Target, a DinB family protein from Chloroflexota: MIEQPSTLAPFYQGWDVYQQHLVKAIAPLTSEQLALRVAPHLRDIDTLVRHIIGARARWSHYVLQIGDERLRTIGEWDRPTQPVRSAAELVSGLEITWQALQNALERWTPADLQEILRDVDEDTQDEETFTRQWVIWHLIEHDMHHGGELSFALGVHQLPAIDL

Starting minibinder, 79 residues: RHFVFDEKEWELPYLMMAGIFKGDKKKTKEGIELLKKIENKEIKKRFKYVFGEGLRQRYYAHKDDEDLEDLFDLYNSVP

Co-folded model of the target and the binder:
Amino acid sequence: MIEQPSTLAPFYQGWDVYQQHLVKAIAPLTSEQLALRVAPHLRDIDTLVRHIIGARARWSHYVLQIGDERLRTIGEWDRPTQPVRSAAELVSGLEITWQALQNALERWTPADLQEILRDVDEDTQDEETFTRQWVIWHLIEHDMHHGGELSFALGVHQLPAIDL
Amino acid sequence: RHFVFDEKEWELPYLMMAGIFKGDKKKTKEGIELLKKIENKEIKKRFKYVFGEGLRQRYYAHKDDEDLEDLFDLYNSVP
């Protein structure tokens, strides 16, 4: 008997395909290629990809409260003091963060979208609130926004871009 | 930061994901057509943004594909 889960996964099916595009674009890159920039004052590909990963990890760990403790460390990857990462490390970060999101989408139901989530700034004690739906969509937009940046940077340097 | 999808708008994420991310031009067209009918301005704005990013990224890979020009025209007709 095949069971059709009433979770969020069917409604966000396809985000996994975009994840695969990100991995495919990054996996073959050398450290020299990861250091490429569109222009001298803009961030390099390595830093851009670390930002995609870091944002996924921080929203997942601190706000959505999903995944395991690796996400705390990965969430720091885009801080200015952090080292550049190899293609293999970047792929690992993409896969670990994606697995947390995918597992959660397979568990959450439509009713969960209305849940109010909280993020408290440790320094100011200011609180921000979000619906779970807003956070999920913010992450999709973040992936797409920076994926477009990544695709442009790759294309400027005649490397294979994201092929939708 | 507190929006929630209207029940009738649930088809839109599916059409977007299948159309844009999987390269299904028919579902992309269907998603853009549905987007025109969405009354919630925030949902329309956010989905329109993702459709646009997807079409632009597809254009980078397939700039000579005449079907993409038709999809851009349809996308640009969304208010």

The site centres on a target helix bearing Trp137, Ile140, Glu141 and Met144, flanked by residues 11–18, a strand at 128–131 and the tail ending in Asp163 and Leu164. The binder meets it with its opening loop and its first and third helices. All structures and binding effects here are computed, not measured. Each design edits the current lead, initially the starting sequence.

Problem: What does R1S+Y60H do, in the opening loop and third helix?

Solution: Predicted binding is about unchanged, so the lead stays. Ser1 keeps a backbone hydrogen bond to target Thr131 but loses arginine's salt bridge to Glu128 and contact with Trp134. His60 gives up a glancing contact with target Ser151 and Phe152. These interactions appear dispensable.

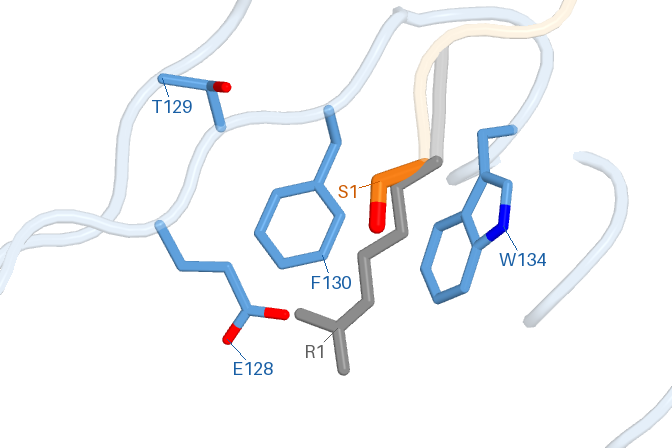
R1S, with the old side chain gray, the new one orange, and target Glu128, Phe130 and Trp134 blue. Here and below, any dashes link polar atoms that lie close in one sampled model; the discussion ignores those that don't recur across predictions.

Problem: How does M17L, in the first helix, fare?

Solution: It is predicted to bind far more weakly. Met17 lies against target residues 12–15, Trp137 and Ile140. The variant cannot be placed reliably; branched leucine may fit poorly where flexible methionine does well.

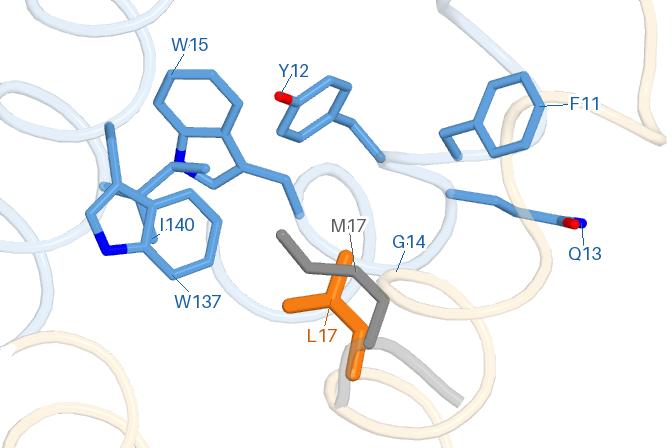
M17L laid onto the earlier pose, near target Tyr12, Trp15, Trp137 and Ile140.

Problem: What follows from R58E, a charge reversal in the third helix?

Solution: Predicted binding is greatly reduced. Arg58 hydrogen-bonds to the backbone of target Leu164. Glutamate cannot donate that bond and may be repelled by the acidic tail, though there is no dependable structure to confirm this.

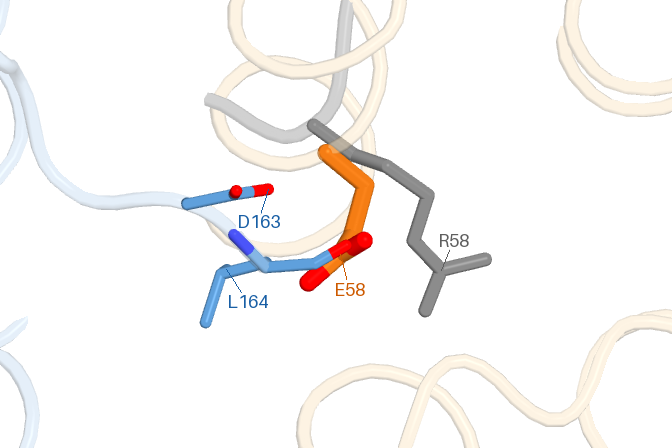
R58E overlaid on the earlier pose, beside target Asp163 and Leu164.

Problem: What happens with two smaller side chains, W10F+Y49T?

Solution: The pair is expected to hurt badly. Trp10 rests against target Phe11, Pro110 and Leu113, while Tyr49 contacts target Glu141 and hydrogen-bonds to His145. Either replacement might fall short of its partners, but the new arrangement is uncertain.

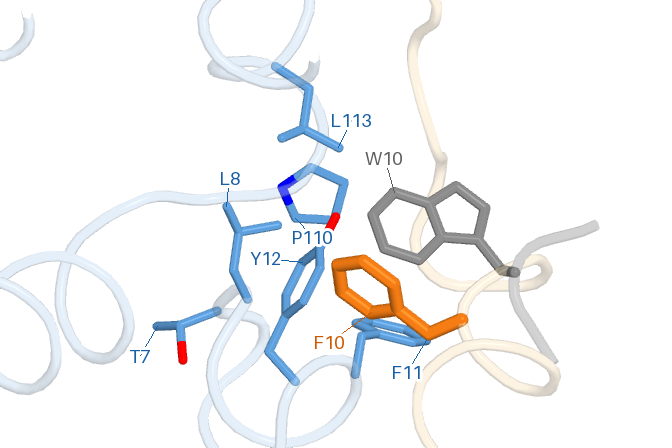
W10F on the earlier pose, with target Phe11, Pro110 and Leu113.

Problem: How does I20A+E53P, in the first and third helices, affect the complex?

Solution: It is predicted to destabilize it severely, leaving no trustworthy placement. Ile20 only grazes target Leu164, and Glu53 lies against target Met144. Proline could disrupt the helix, although the alanine may also contribute.

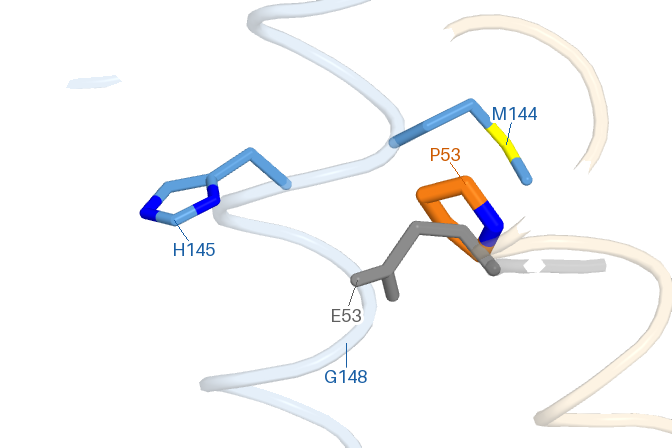
E53P on the earlier pose, near target Met144, His145 and Gly148.

Problem: What comes of adding two charges with V4E+Y60K?

Solution: Predicted binding is much weaker. Val4 contacts target Gln114 and Thr131 and makes a backbone hydrogen bond to Gln133; Tyr60 brushes target Ser151 and Phe152. A charge may suit the packed loop poorly, but without a reliable structure neither edit can be singled out.

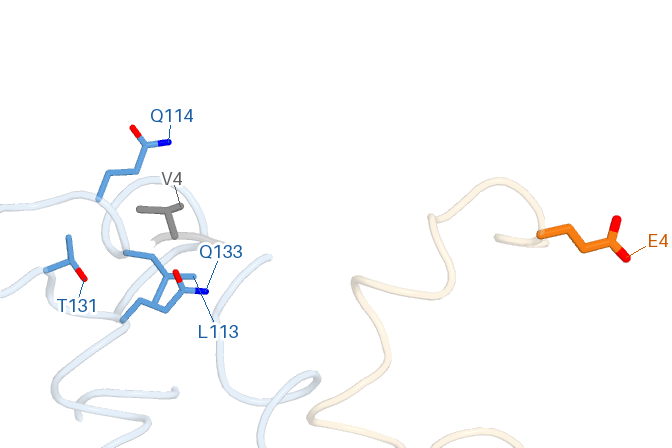
V4E superimposed on the earlier pose, with target Gln114, Thr131 and Gln133.

Problem: Does R1L+F3Y, in the opening loop, change binding?

Solution: Predicted binding stays about level. Leu1 retains only target Trp134, and Tyr3 only target Gln133, losing phenylalanine's contacts with Thr131, Trp134 and Trp137. Binder Tyr60 gains contact with target Ser151. The contacts do not explain why the losses cost so little.

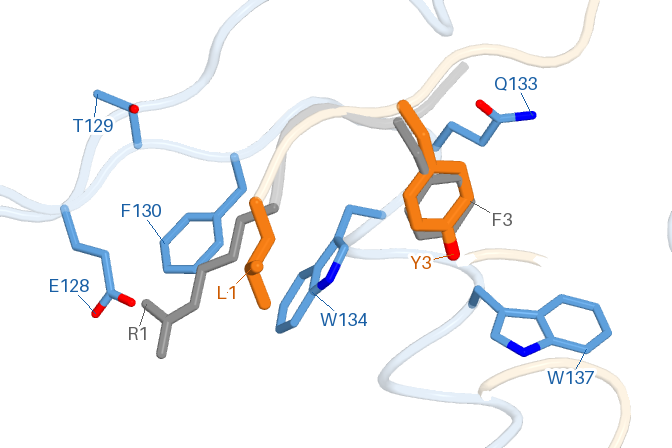
R1L+F3Y beside target Glu128, Gln133, Trp134 and Trp137.

Problem: And R1M+F5Q, in the same loop?

Solution: This design is predicted to bind much more weakly, with its position unresolved. Phe5 lies against target Gln133 and forms a backbone hydrogen bond to it. Since binder position 1 has tolerated serine and leucine, losing the ring is the likelier cause.

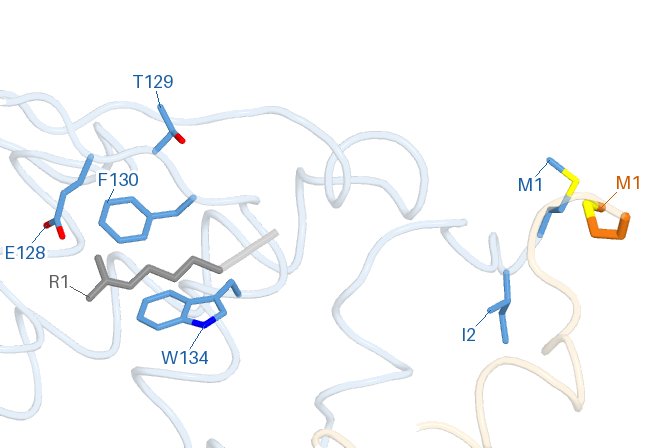
R1M laid onto the earlier pose, near target Glu128, Phe130 and Trp134.

Problem: What does an aromatic ring do in R58F?

Solution: It is expected to hurt greatly, and no dependable complex emerges. Like glutamate, phenylalanine cannot donate a hydrogen bond to target Leu164, suggesting that arginine's bond or positive charge matters.

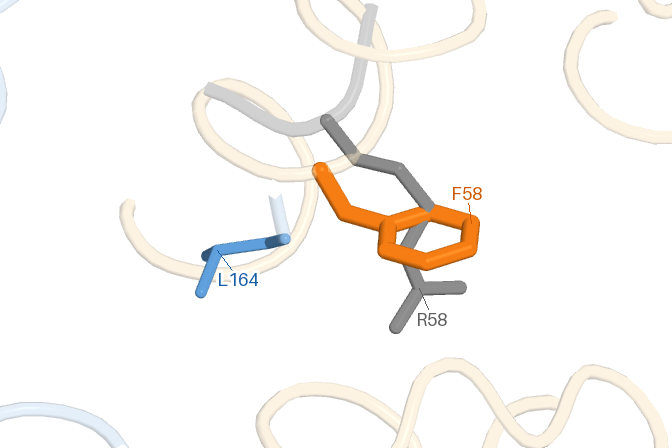
R58F on the earlier pose, beside target Leu164.

Problem: How does F5R+Q57W, in the loop and third helix, compare with the lead?

Solution: Predicted binding is far weaker. Gln57 hydrogen-bonds to target Tyr18 and the Met144 backbone, close against Gly148 and Leu164. Tryptophan may be too bulky there, but the binder also loses Phe5 again, and the resulting geometry is uncertain.

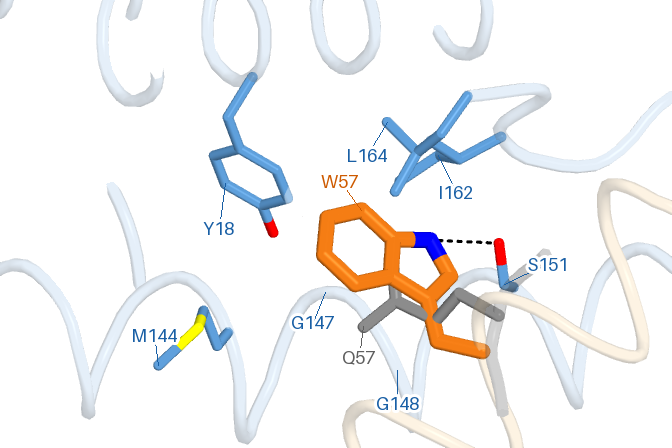
Q57W among target Tyr18, Met144, Gly148 and Leu164.

Problem: What is the effect of E53V, in the third helix?

Solution: It is predicted to bind more tightly and becomes the current lead. Valine contacts target Met144, just as glutamate does. The benefit may come from removing a charge beside a nonpolar surface without proline's disruption of the backbone.

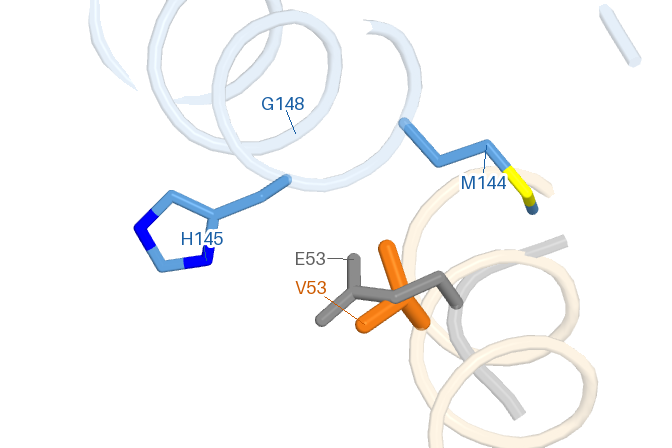
E53V beside target Met144, His145 and Gly148.

Problem: With Val53 in place, what does M17H+Y49N do?

Solution: It is predicted to destabilize the complex greatly. Met17 contacts target residues 12–15 and Trp137, and Tyr49 hydrogen-bonds to target His145. The variant has no reliable placement; histidine may be too rigid and polar, or asparagine too short.

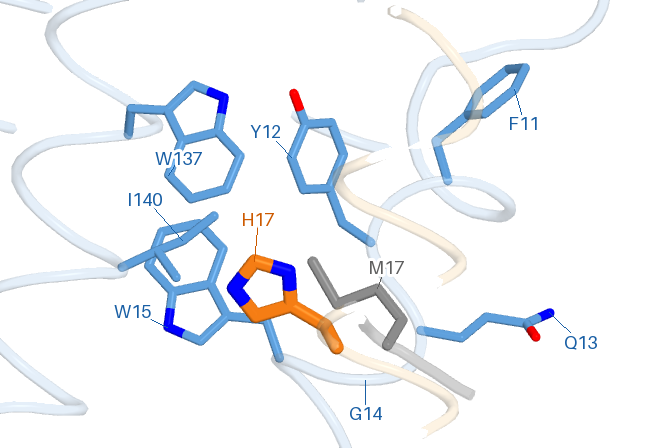
M17H near target Tyr12, Gly14, Trp15 and Trp137.

Problem: What results from H2E+P13F, in the loop and first helix?

Solution: Predicted binding is much stronger, and both edits join the lead. Glu2 loses histidine's contacts with target residues 129–131. Where Pro13 meets only target Trp137, Phe13 also reaches Tyr12 and Ile140. Binder Lys22, Tyr49 and Gln57 gain contacts, while Phe3, Val4 and Met17 lose some. Better hydrophobic filling and a helix freed of proline are plausible reasons, but neither edit is tested alone.

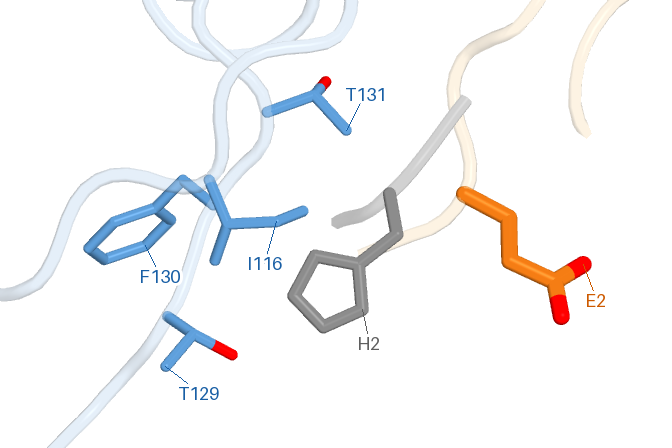
H2E beside target Thr129, Phe130 and Thr131.

Problem: Does A61V, late in the third helix, make a difference?

Solution: Predicted binding is essentially unchanged, so alanine stays. It skims target residues 161–163, whereas valine settles against Asp163. Extra nonpolar contact with a charged residue probably offers little.

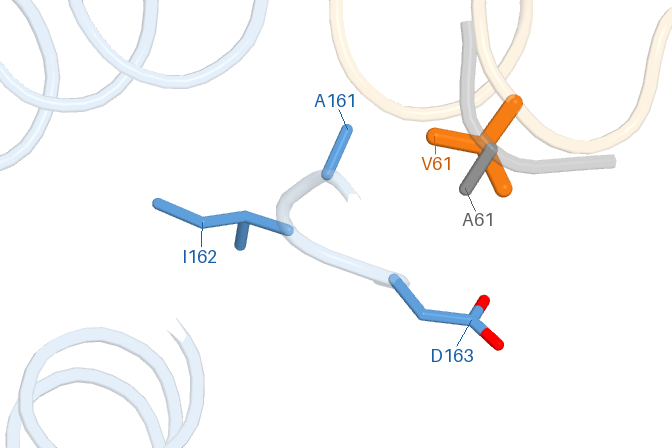
A61V with target Ala161, Ile162 and Asp163.

Problem: How does K22M+V53Q, in the first and third helices, fare?

Solution: It is predicted to bind about as well, and is not kept. Met22 touches target Gln13, Gly14 and Val17 but lacks lysine's hydrogen bond to Gln13. Gln53 rests on target Met144, which Val53 now only grazes. This fits the idea that binder position 53 benefits from being uncharged.

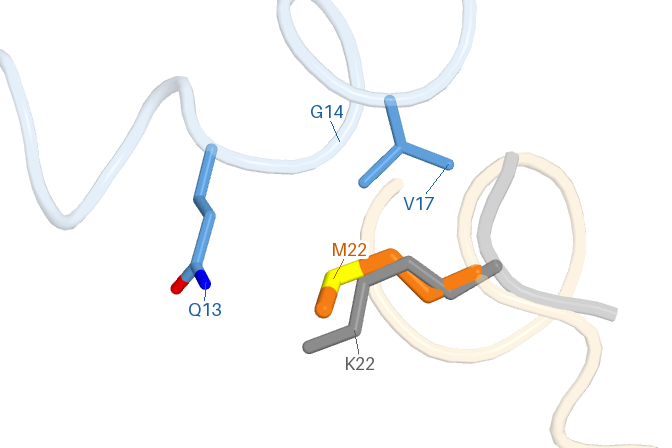
K22M near target Gln13, Gly14 and Val17.

Problem: What does W10S+I20Y do in the first helix?

Solution: Predicted binding is sharply reduced. Ser10 trades tryptophan's contact with target Leu113 for a hydrogen bond to Gln133. Tyr20 engages target Tyr18, Met144 and Leu164 more fully than isoleucine, while binder Phe3 leaves target Gln133 and Trp137. Both designs lacking Trp10 fare poorly, suggesting its large ring matters, though neither isolates it.

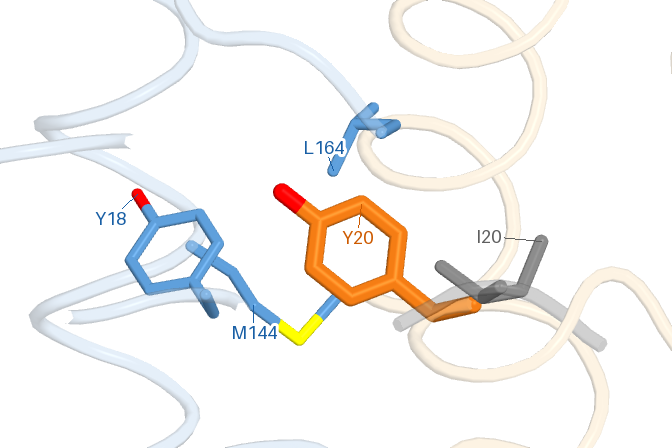
I20Y beside target Tyr18, Met144 and Leu164.

Problem: What about Q57T+H62R, in the third helix?

Solution: Predicted binding holds steady, and the lead stays. Thr57 contacts target Ile162 and Leu164 but loses glutamine's hydrogen bonds, and binder Arg58 loses its own. Arg62 replaces a hydrogen bond to target Asp163 with a salt bridge, and the opening loop regains backbone bonds. Gains and losses may cancel.

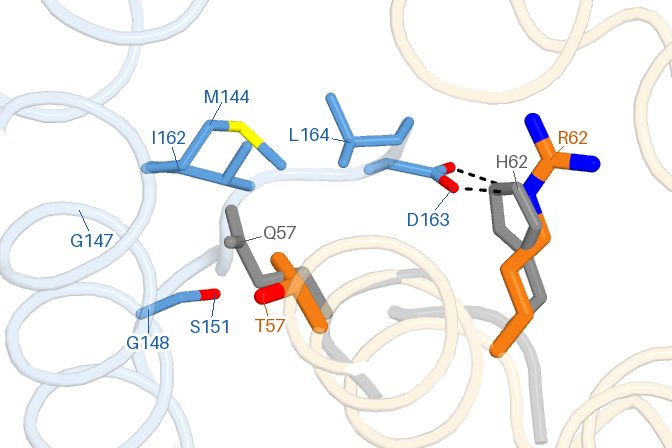
Q57T+H62R with target Met144, Ile162, Asp163 and Leu164.

Problem: How does the more hydrophobic pair K22M+V50I compare?

Solution: It is expected neither to help nor to hurt. Met22 again drops the hydrogen bond to target Gln13. Ile50 meets target Trp137, Glu141 and Met144 as valine does, so its extra carbon seems merely tolerated.

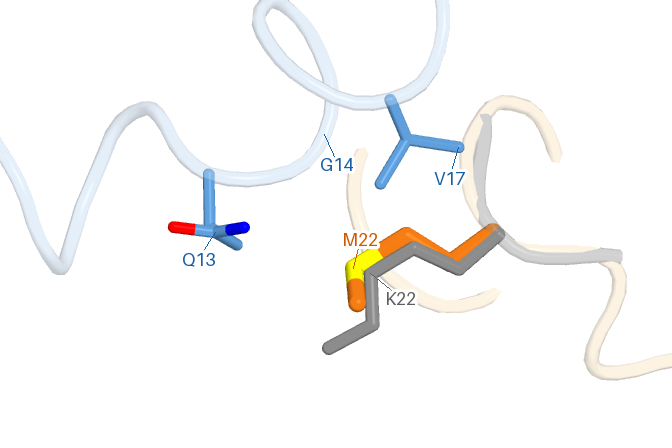
K22M alongside target Gln13, Gly14 and Val17.

The best design carries H2E+P13F+E53V and is predicted to bind far more tightly than the start: REFVFDEKEWELFYLMMAGIFKGDKKKTKEGIELLKKIENKEIKKRFKYVFGVGLRQRYYAHKDDEDLEDLFDLYNSVP

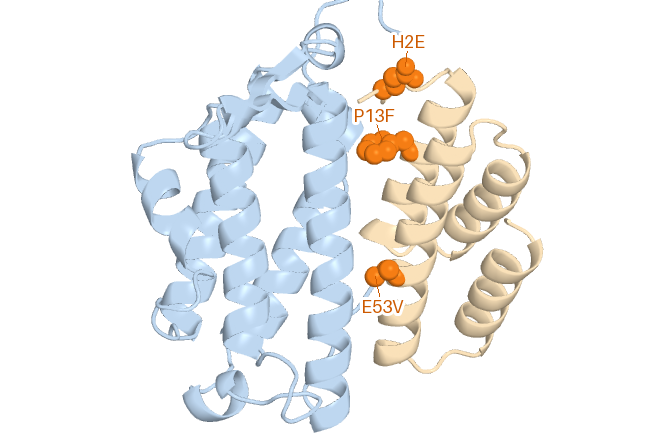
The final complex, with the target pale blue, the binder pale orange and the changed side chains as orange spheres.

The predictions favor a binder that covers target Trp137, Ile140 and Met144 with nonpolar side chains, here Phe13, Met16, Met17, Phe21, Phe47 and Val50. Binder position 17 prefers methionine even to leucine, and paired edits suggest keeping aromatic Phe5 and Trp10. Position 53 appears to want an uncharged residue other than proline.

Around this core, the modelled polar links run from binder Arg46 to target Glu141, binder Tyr49 to target His145, binder Gln57 to target Tyr18, and binder Arg58 and His62 to the target's tail. Of these residues, arginine at 58 has the clearest support. Binder positions 1, 22, 50 and 61 accept some variation without predicted gain.

The predictions argue against glutamate or phenylalanine at binder position 58. Less certainly, since these edits come in pairs, they also argue against a charge at 4, short side chains at 49, proline within the third helix and a bulky ring at 57.